User: A phenylalanine on a helix sits at the heart of a site on restriction endonuclease subunit R, from a Flavobacteriales bacterium.

The target is: MEIKIKNGKEYIFDIVRKKYVRKQPEEWVRQHMIQYLNREKGYPISLMSIEKEKKINTLKKRCDIVCNDKNGNPLLLVECKAKKIHLTSEVFDQTITYQNKIKAKYILITNGENHYCFEQKKNQVEFLKKIPKYQEIINMKK

The starting minibinder is: MFNAALRLVLILFESILAKSGLIYEDAEQDGDKVHVKVRTPDGDPFTFIFSFDQLLEIAEEFLKNQ

Structure prediction before any mutation:
Amino acid sequence: MEIKIKNGKEYIFDIVRKKYVRKQPEEWVRQHMIQYLNREKGYPISLMSIEKEKKINTLKKRCDIVCNDKNGNPLLLVECKAKKIHLTSEVFDQTITYQNKIKAKYILITNGENHYCFEQKKNQVEFLKKIPKYQEIINMKK
Amino acid sequence: MFNAALRLVLILFESILAKSGLIYEDAEQDGDKVHVKVRTPDGDPFTFIFSFDQLLEIAEEFLKNQ
Repeated sequence: MEIKIKNGKEYIFDIVRKKYVRKQPEEWVRQHMIQYLNREKGYPISLMSIEKEKKINTLKKRCDIVCNDKNGNPLLLVECKAKKIHLTSEVFDQTITYQNKIKAKYILITNGENHYCFEQKKNQVEFLKKIPKYQEIINMKK
Repeated sequence: MFNAALRLVLILFESILAKSGLIYEDAEQDGDKVHVKVRTPDGDPFTFIFSFDQLLEIAEEFLKNQ
């Protein structure tokens, strides 16, 4: 992760958007997750989108990271929270909020340390033991 | 067909769900997965599917934050 200091302020290089962004707690988690998803789970950087706006319950909400397939279809939508946020009850609230409103098959809610990944189905979600690898998802689509 | 450990975890889980406004209704075990059936505040049915290990982890994290 590449960090630059300017006028006493820290900036992180965003390899998806190819620019420096201000280092803030949530931004650090976002940049960490980009690297983790690529290096450990094989999601191509070139197929990621950052800060994609969605409307959820009359609020305009930017999704932090969207990982797509080669055809532009969303596979994994990632919601990044500040590192200090405990996720337990927020996971249940977010699960209900996302149901039937977001087309991505997989949702990841994370603070960088704890990961809650689930598969969306009609009126239900299945929580996964691990974040699925890109190739596992692509191979299932056959 | 719940074992005693699963029953204890589900009792705690009902309390966790209630804090989010969800009404626990039933649970079924299907292999290594547990289907936890709830009602949303709007009255709609909804199902969470976890492994027992995931339910245990959620319950433990909840207790740590009391």

How do they meet?

Model: All structures and binding effects here are computed, not measured. That phenylalanine, target F92, lies against binder helices 1 and 2 and strand 3. Strand 3 also pairs with the target backbone at N123, V125 and F127. The binder has 66 residues, so all higher numbers belong to the target.

User: Binder F48, on strand 3, touches target F92, T95, V125 and F127, while Q54, on helix 2, hydrogen-bonds to the backbone of F127 and L128. Is F48Y/Q54T a gain or a loss?

Model: A predicted gain, so this mutant becomes the parent sequence. Y48 keeps the ring's contacts and adds a hydrogen bond to T95, while T54 only grazes F127 and K129. The new hydroxyl may outweigh the lost backbone bonds, though neither replacement is tested alone.

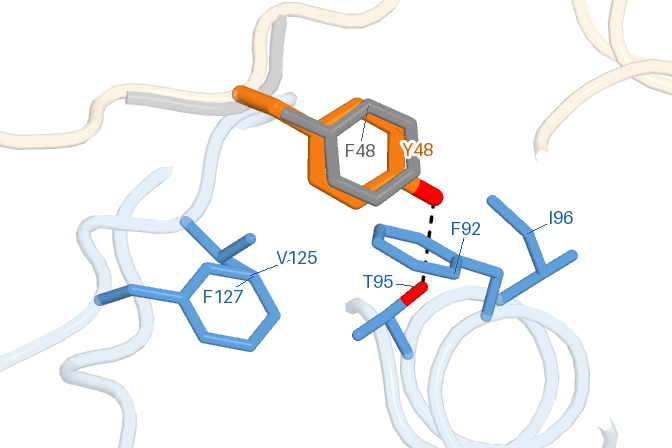
F48Y with target F92, T95, I96, V125 and F127; the old side chain is gray, the new one orange and the target blue. Each close-up shows one of several predicted models, with close polar atoms joined by dashes; the discussion ignores those that don't recur across predictions.

User: F13 and L17, on helix 1, rest against target F92, and N65, on helix 2, hydrogen-bonds to H86. With F13Q/L17I/N65D, is binding increased, decreased or unchanged?

Model: Decreased, as modelled. I17 and D65 keep their partners, but Q13 leaves F92, as do binder S20 and I58. Thinner hydrophobic cover over that ring is the likely cost.

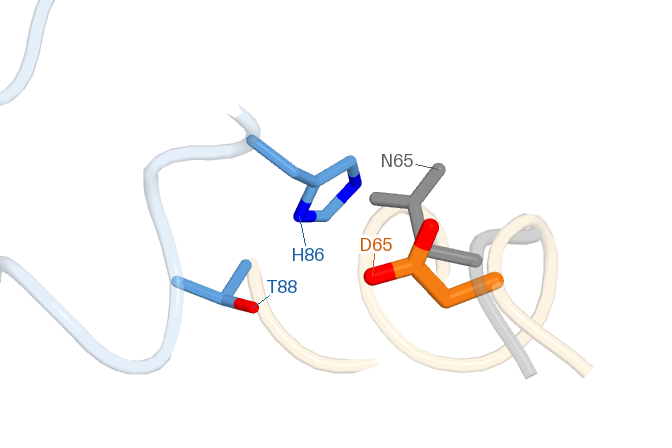
N65D with target H86 and T88.

User: Loop residue L22 touches target I96. I49, on strand 3, pairs with V125 and F127, and I58, on helix 2, meets F92 and Y116. Quick check on L22T/I49L/I58V: gain, loss or wash?

Model: A large predicted loss. Strand pairing survives, but T22 scarcely reaches I96, V58 loses Y116, and binder L17 and S20 come off F92. Smaller side chains, one of them polar, probably fit this hydrophobic surface less well.

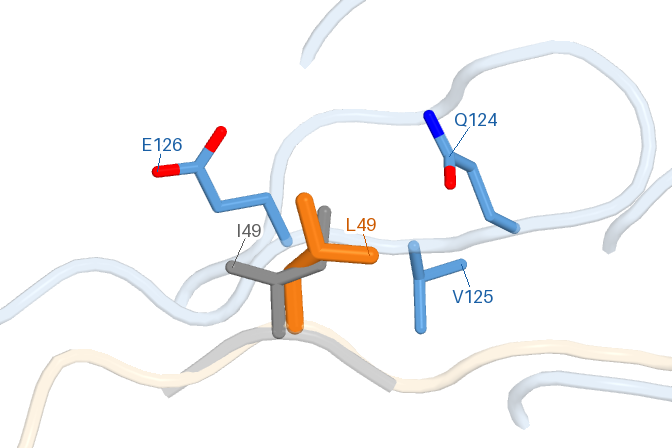
I49L with target Q124, V125 and E126.

User: S20, on helix 1, touches target F92 and hydrogen-bonds to D93. F46, on strand 3, lies against I96, Q99 and N123 through V125. Does S20A/F46L affect binding?

Model: It doesn't appear to in the predictions, so the parent sequence stays. A20 keeps F92 without the hydrogen bond, and L46 keeps Q99, N123 and Q124. Neither that hydroxyl nor that ring seems essential.

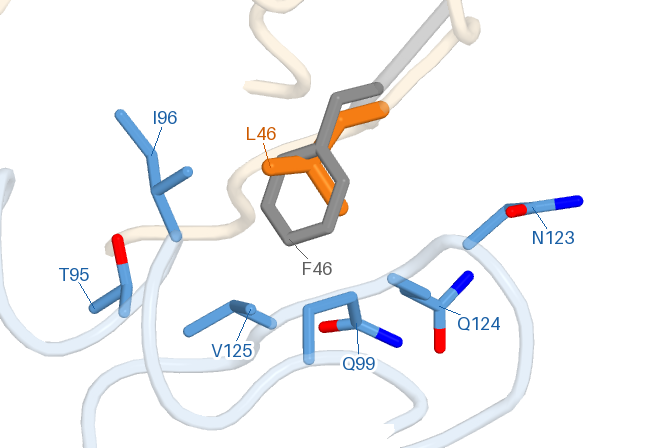
F46L with target T95, I96, Q99 and N123 through V125.

User: Y48 sits among target F92, T95, V125 and F127. On helix 2, E61 touches T88 and F62 grazes it. Claim: Y48D/E61K/F62Y binds better than the parent sequence. Agree or disagree?

Model: Disagree; predicted binding is far worse. No reliable bound arrangement emerges, so there are no contacts to read. Burying aspartate's charge in a largely hydrophobic pocket is a plausible cause, though the other replacements may contribute.

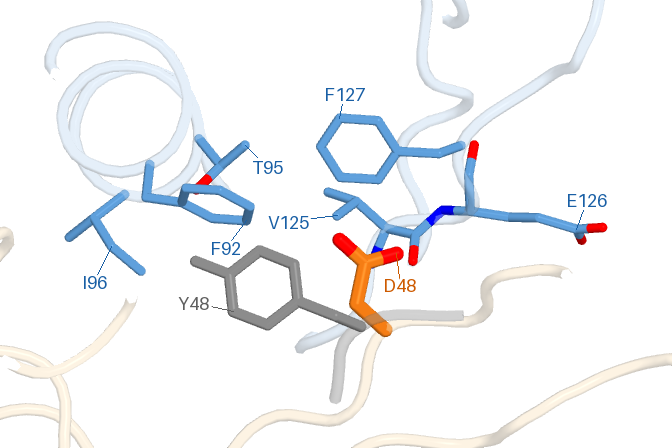
Y48D laid onto the parent's pose, with target F92, T95, V125 and F127.

User: S20 hydrogen-bonds to target D93, T54 grazes F127 and K129, and E61 touches T88. Is S20D/T54N/E61Q a gain or a loss, in your view?

Model: Seemingly a large loss, as computed. D20 lies against D93 without the hydrogen bond, N54 stays marginal, and Q61 only brushes H86, T88 and Y116. Repulsion between the two aspartates may explain much of it.

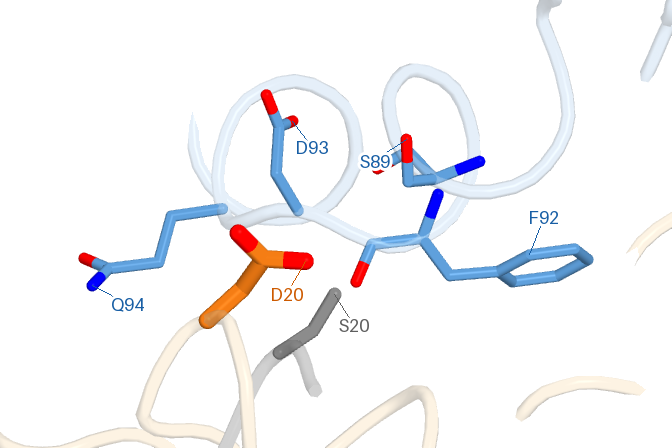
S20D with target S89, F92, D93 and Q94.

User: L22 touches target I96, F46 spans I96, Q99 and N123 through V125, and E57, on helix 2, has no lasting partner. Classify binding for L22I/F46L/E57R as increased, decreased or unchanged.

Model: Increased, by prediction, and this mutant becomes the parent sequence. I22 holds I96, now joined by binder T40 and P41, while L46 gives up I96 and keeps the rest. R57 lies against Y116 and hydrogen-bonds to the H115 backbone. Since F46L was part of an earlier wash, repacking around I96 or the new reach toward Y116 seems likelier to matter.

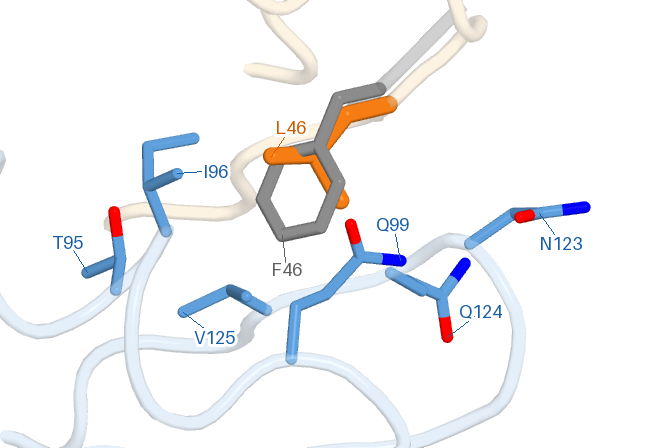
F46L with target T95, I96, Q99 and N123 through V125.

User: Neither S15, on helix 1, nor Q29, on strand 1, consistently meets the target. S15E/Q29L: gain, loss or wash?

Model: A predicted wash, and neither is kept. Both new side chains also stay clear of the target, presumably why their chemistry matters little.

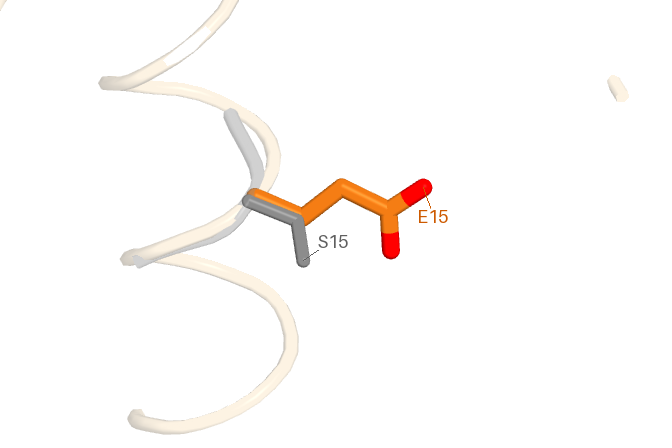
S15E, with no target residue close enough to draw.

User: D44, on strand 3, has no regular target contact, while I58 touches F92 and Y116. Tell me whether D44E/I58M affects binding.

Model: It isn't predicted to. E44 remains unengaged, and M58 keeps both partners and adds F127. Methionine seems an equivalent hydrophobic filler, and the parent sequence stands.

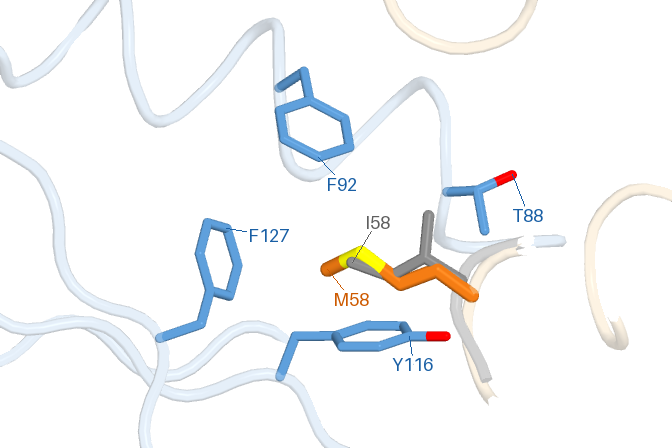
I58M with target T88, F92, Y116 and F127.

User: S20 hydrogen-bonds to target D93, Y48 to T95, and R57 to the H115 backbone. Claim: S20H/Y48R/R57K improves on the parent sequence. Agree?

Model: Disagree; it is expected to bind far worse, and cannot be placed on the target with confidence. Arginine probably suits the pocket between F92, V125 and F127 poorly, although all three hydrogen bonds are at risk together.

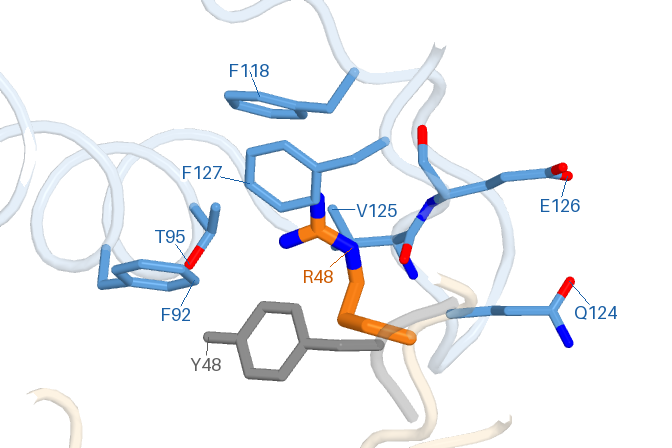
Y48R laid onto the parent's pose, with target F92, T95, F118, V125 and F127.

User: E61 hydrogen-bonds to target Y116 and the L87 backbone, and touches T88, which F62 skims. Would E61N/F62Y be a gain or a loss?

Model: Seemingly neither; a computed wash, not carried forward. N61 keeps only the Y116 bond, Y62 settles against T88, and binder S20 gains a bond to the S89 backbone. These small changes may cancel.

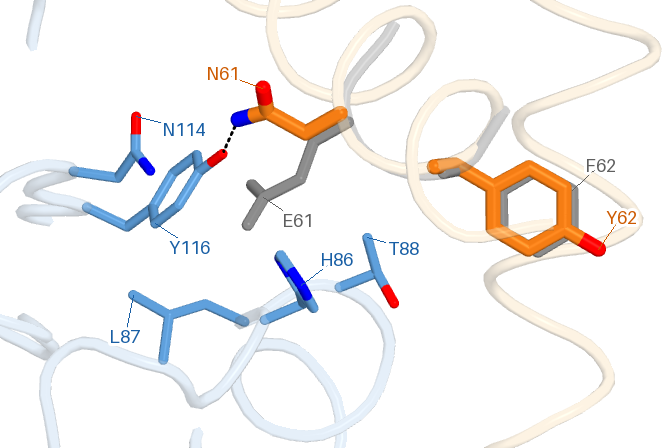
E61N/F62Y with target H86, L87, T88, N114 and Y116.

User: I49 pairs with target V125 and F127 and touches E126. D53, on helix 2, has no stable contact. Does I49A/D53S leave binding increased, decreased or unchanged?

Model: Unchanged in the model, so the parent sequence stays. A49 retains those contacts and S53 brushes K129, though binder E61 loses L87 and Y116. Position 49 seems to work mainly through its backbone.

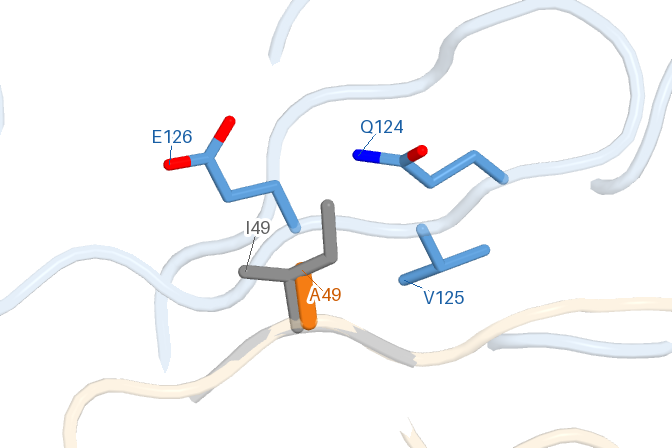
I49A with target Q124, V125 and E126.

User: L46 touches target Q99 and N123 through V125, I58 meets F92 and Y116, and F62 grazes T88. Quick check on L46P/I58L/F62W: gain, loss or wash?

Model: A large predicted loss, with no dependable complex to inspect. Proline restricts the backbone and may distort strand 3 beside its pairing with the target. The reshaped side chain at 58 or the bulky tryptophan could also contribute.

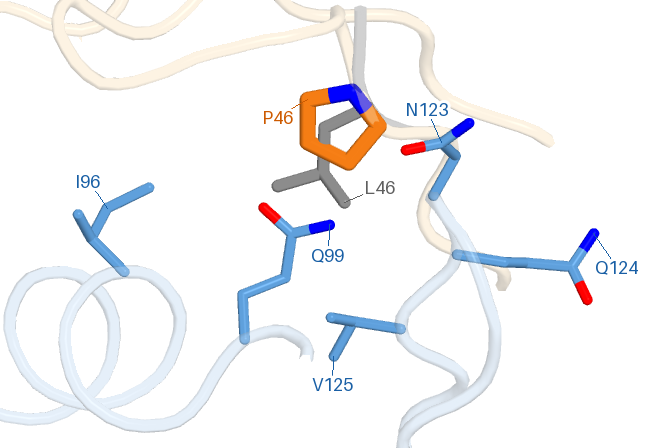
L46P laid onto the parent's pose, with target I96, Q99 and N123 through V125.

User: R57 bonds to the target's H115 backbone and leans on Y116, while F62 hardly reaches T88. Does R57Q/F62Y affect binding?

Model: Not appreciably, by prediction, so neither is kept. Q57 retains Y116 without the H115 bond, and Y62 stays marginal. That suggests arginine's charge and hydrogen bond are dispensable.

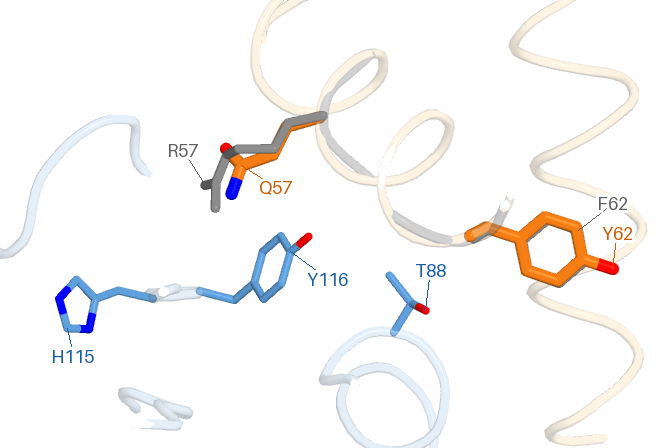
R57Q/F62Y with target T88, H115 and Y116.

User: K33, on strand 2, forms a salt bridge with target E126. Y48 fills the pocket beside T95, and I58 touches F92 and Y116. Claim: K33R/Y48E/I58V is the better binder. Agree or disagree?

Model: Disagree; modelled binding is far worse, and no trustworthy placement appears. K33R and I58V are chemically mild, so suspicion falls on glutamate. Every mutant with a charge at 48 fares this way, though always alongside other replacements.

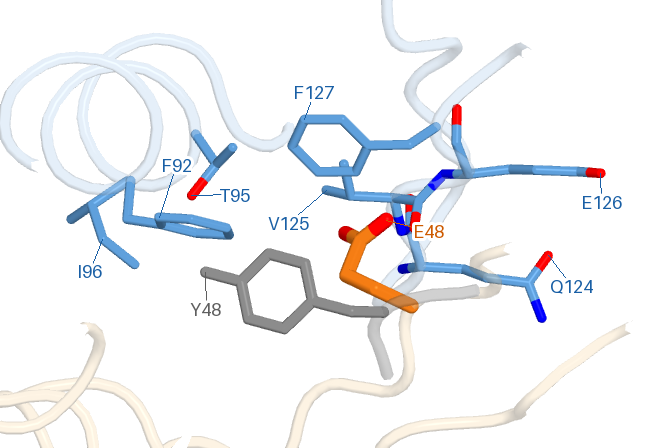
Y48E laid onto the parent's pose, with target F92, T95, V125 and F127.

User: F50, on strand 3, touches target F92 and F127, and I58 touches F92 and Y116. Is F50A/I58V a gain or a loss?

Model: Seemingly neither; a predicted wash, leaving the parent sequence in place. A50 keeps only F127, V58 keeps both partners, and binder T54 now rests on F127. The contacts don't fully explain why losing a whole ring costs so little.

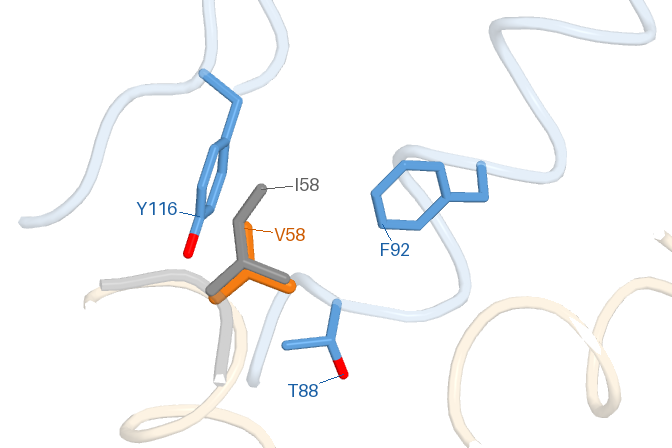
I58V with target T88, F92 and Y116.

User: Which design comes out best overall?

Model: The one carrying L22I/F46L/F48Y/Q54T/E57R, predicted to bind far better than the start, with a confidently modelled interface.

Its sequence is: MFNAALRLVLILFESILAKSGIIYEDAEQDGDKVHVKVRTPDGDPLTYIFSFDTLLRIAEEFLKNQ

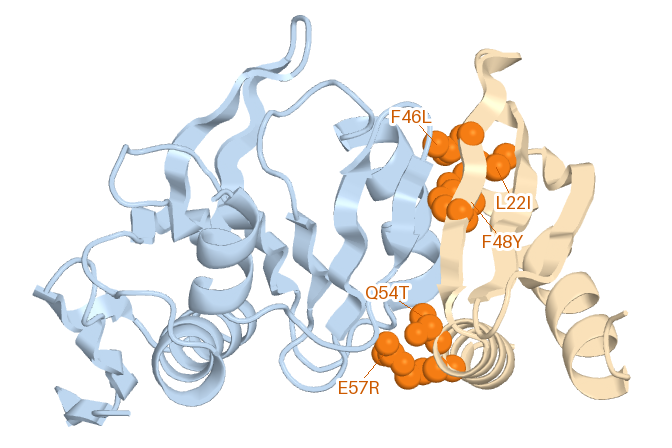
The whole final complex, with the target pale blue, the binder pale orange and side chains that differ from the start as orange spheres.

User: What does this target want from a binder?

Model: The predictions favor a regular strand, with binder positions 47 and 49 pairing to target N123, V125 and F127. Between them, position 48 suits an aromatic ring, apparently best a tyrosine that can hydrogen-bond to T95. They also favor hydrophobic cover for target F92 from positions 13, 16, 17 and 58, and for I96 from position 22, with a small neutral residue at 20.

There seems to be latitude elsewhere: leucine or phenylalanine at 46, alanine at 49 or 50, and arginine or glutamine at 57. Judging from combined replacements, the predictions argue against charge at 48, aspartate at 20 beside target D93, proline at 46, and polar side chains at 13 or 22.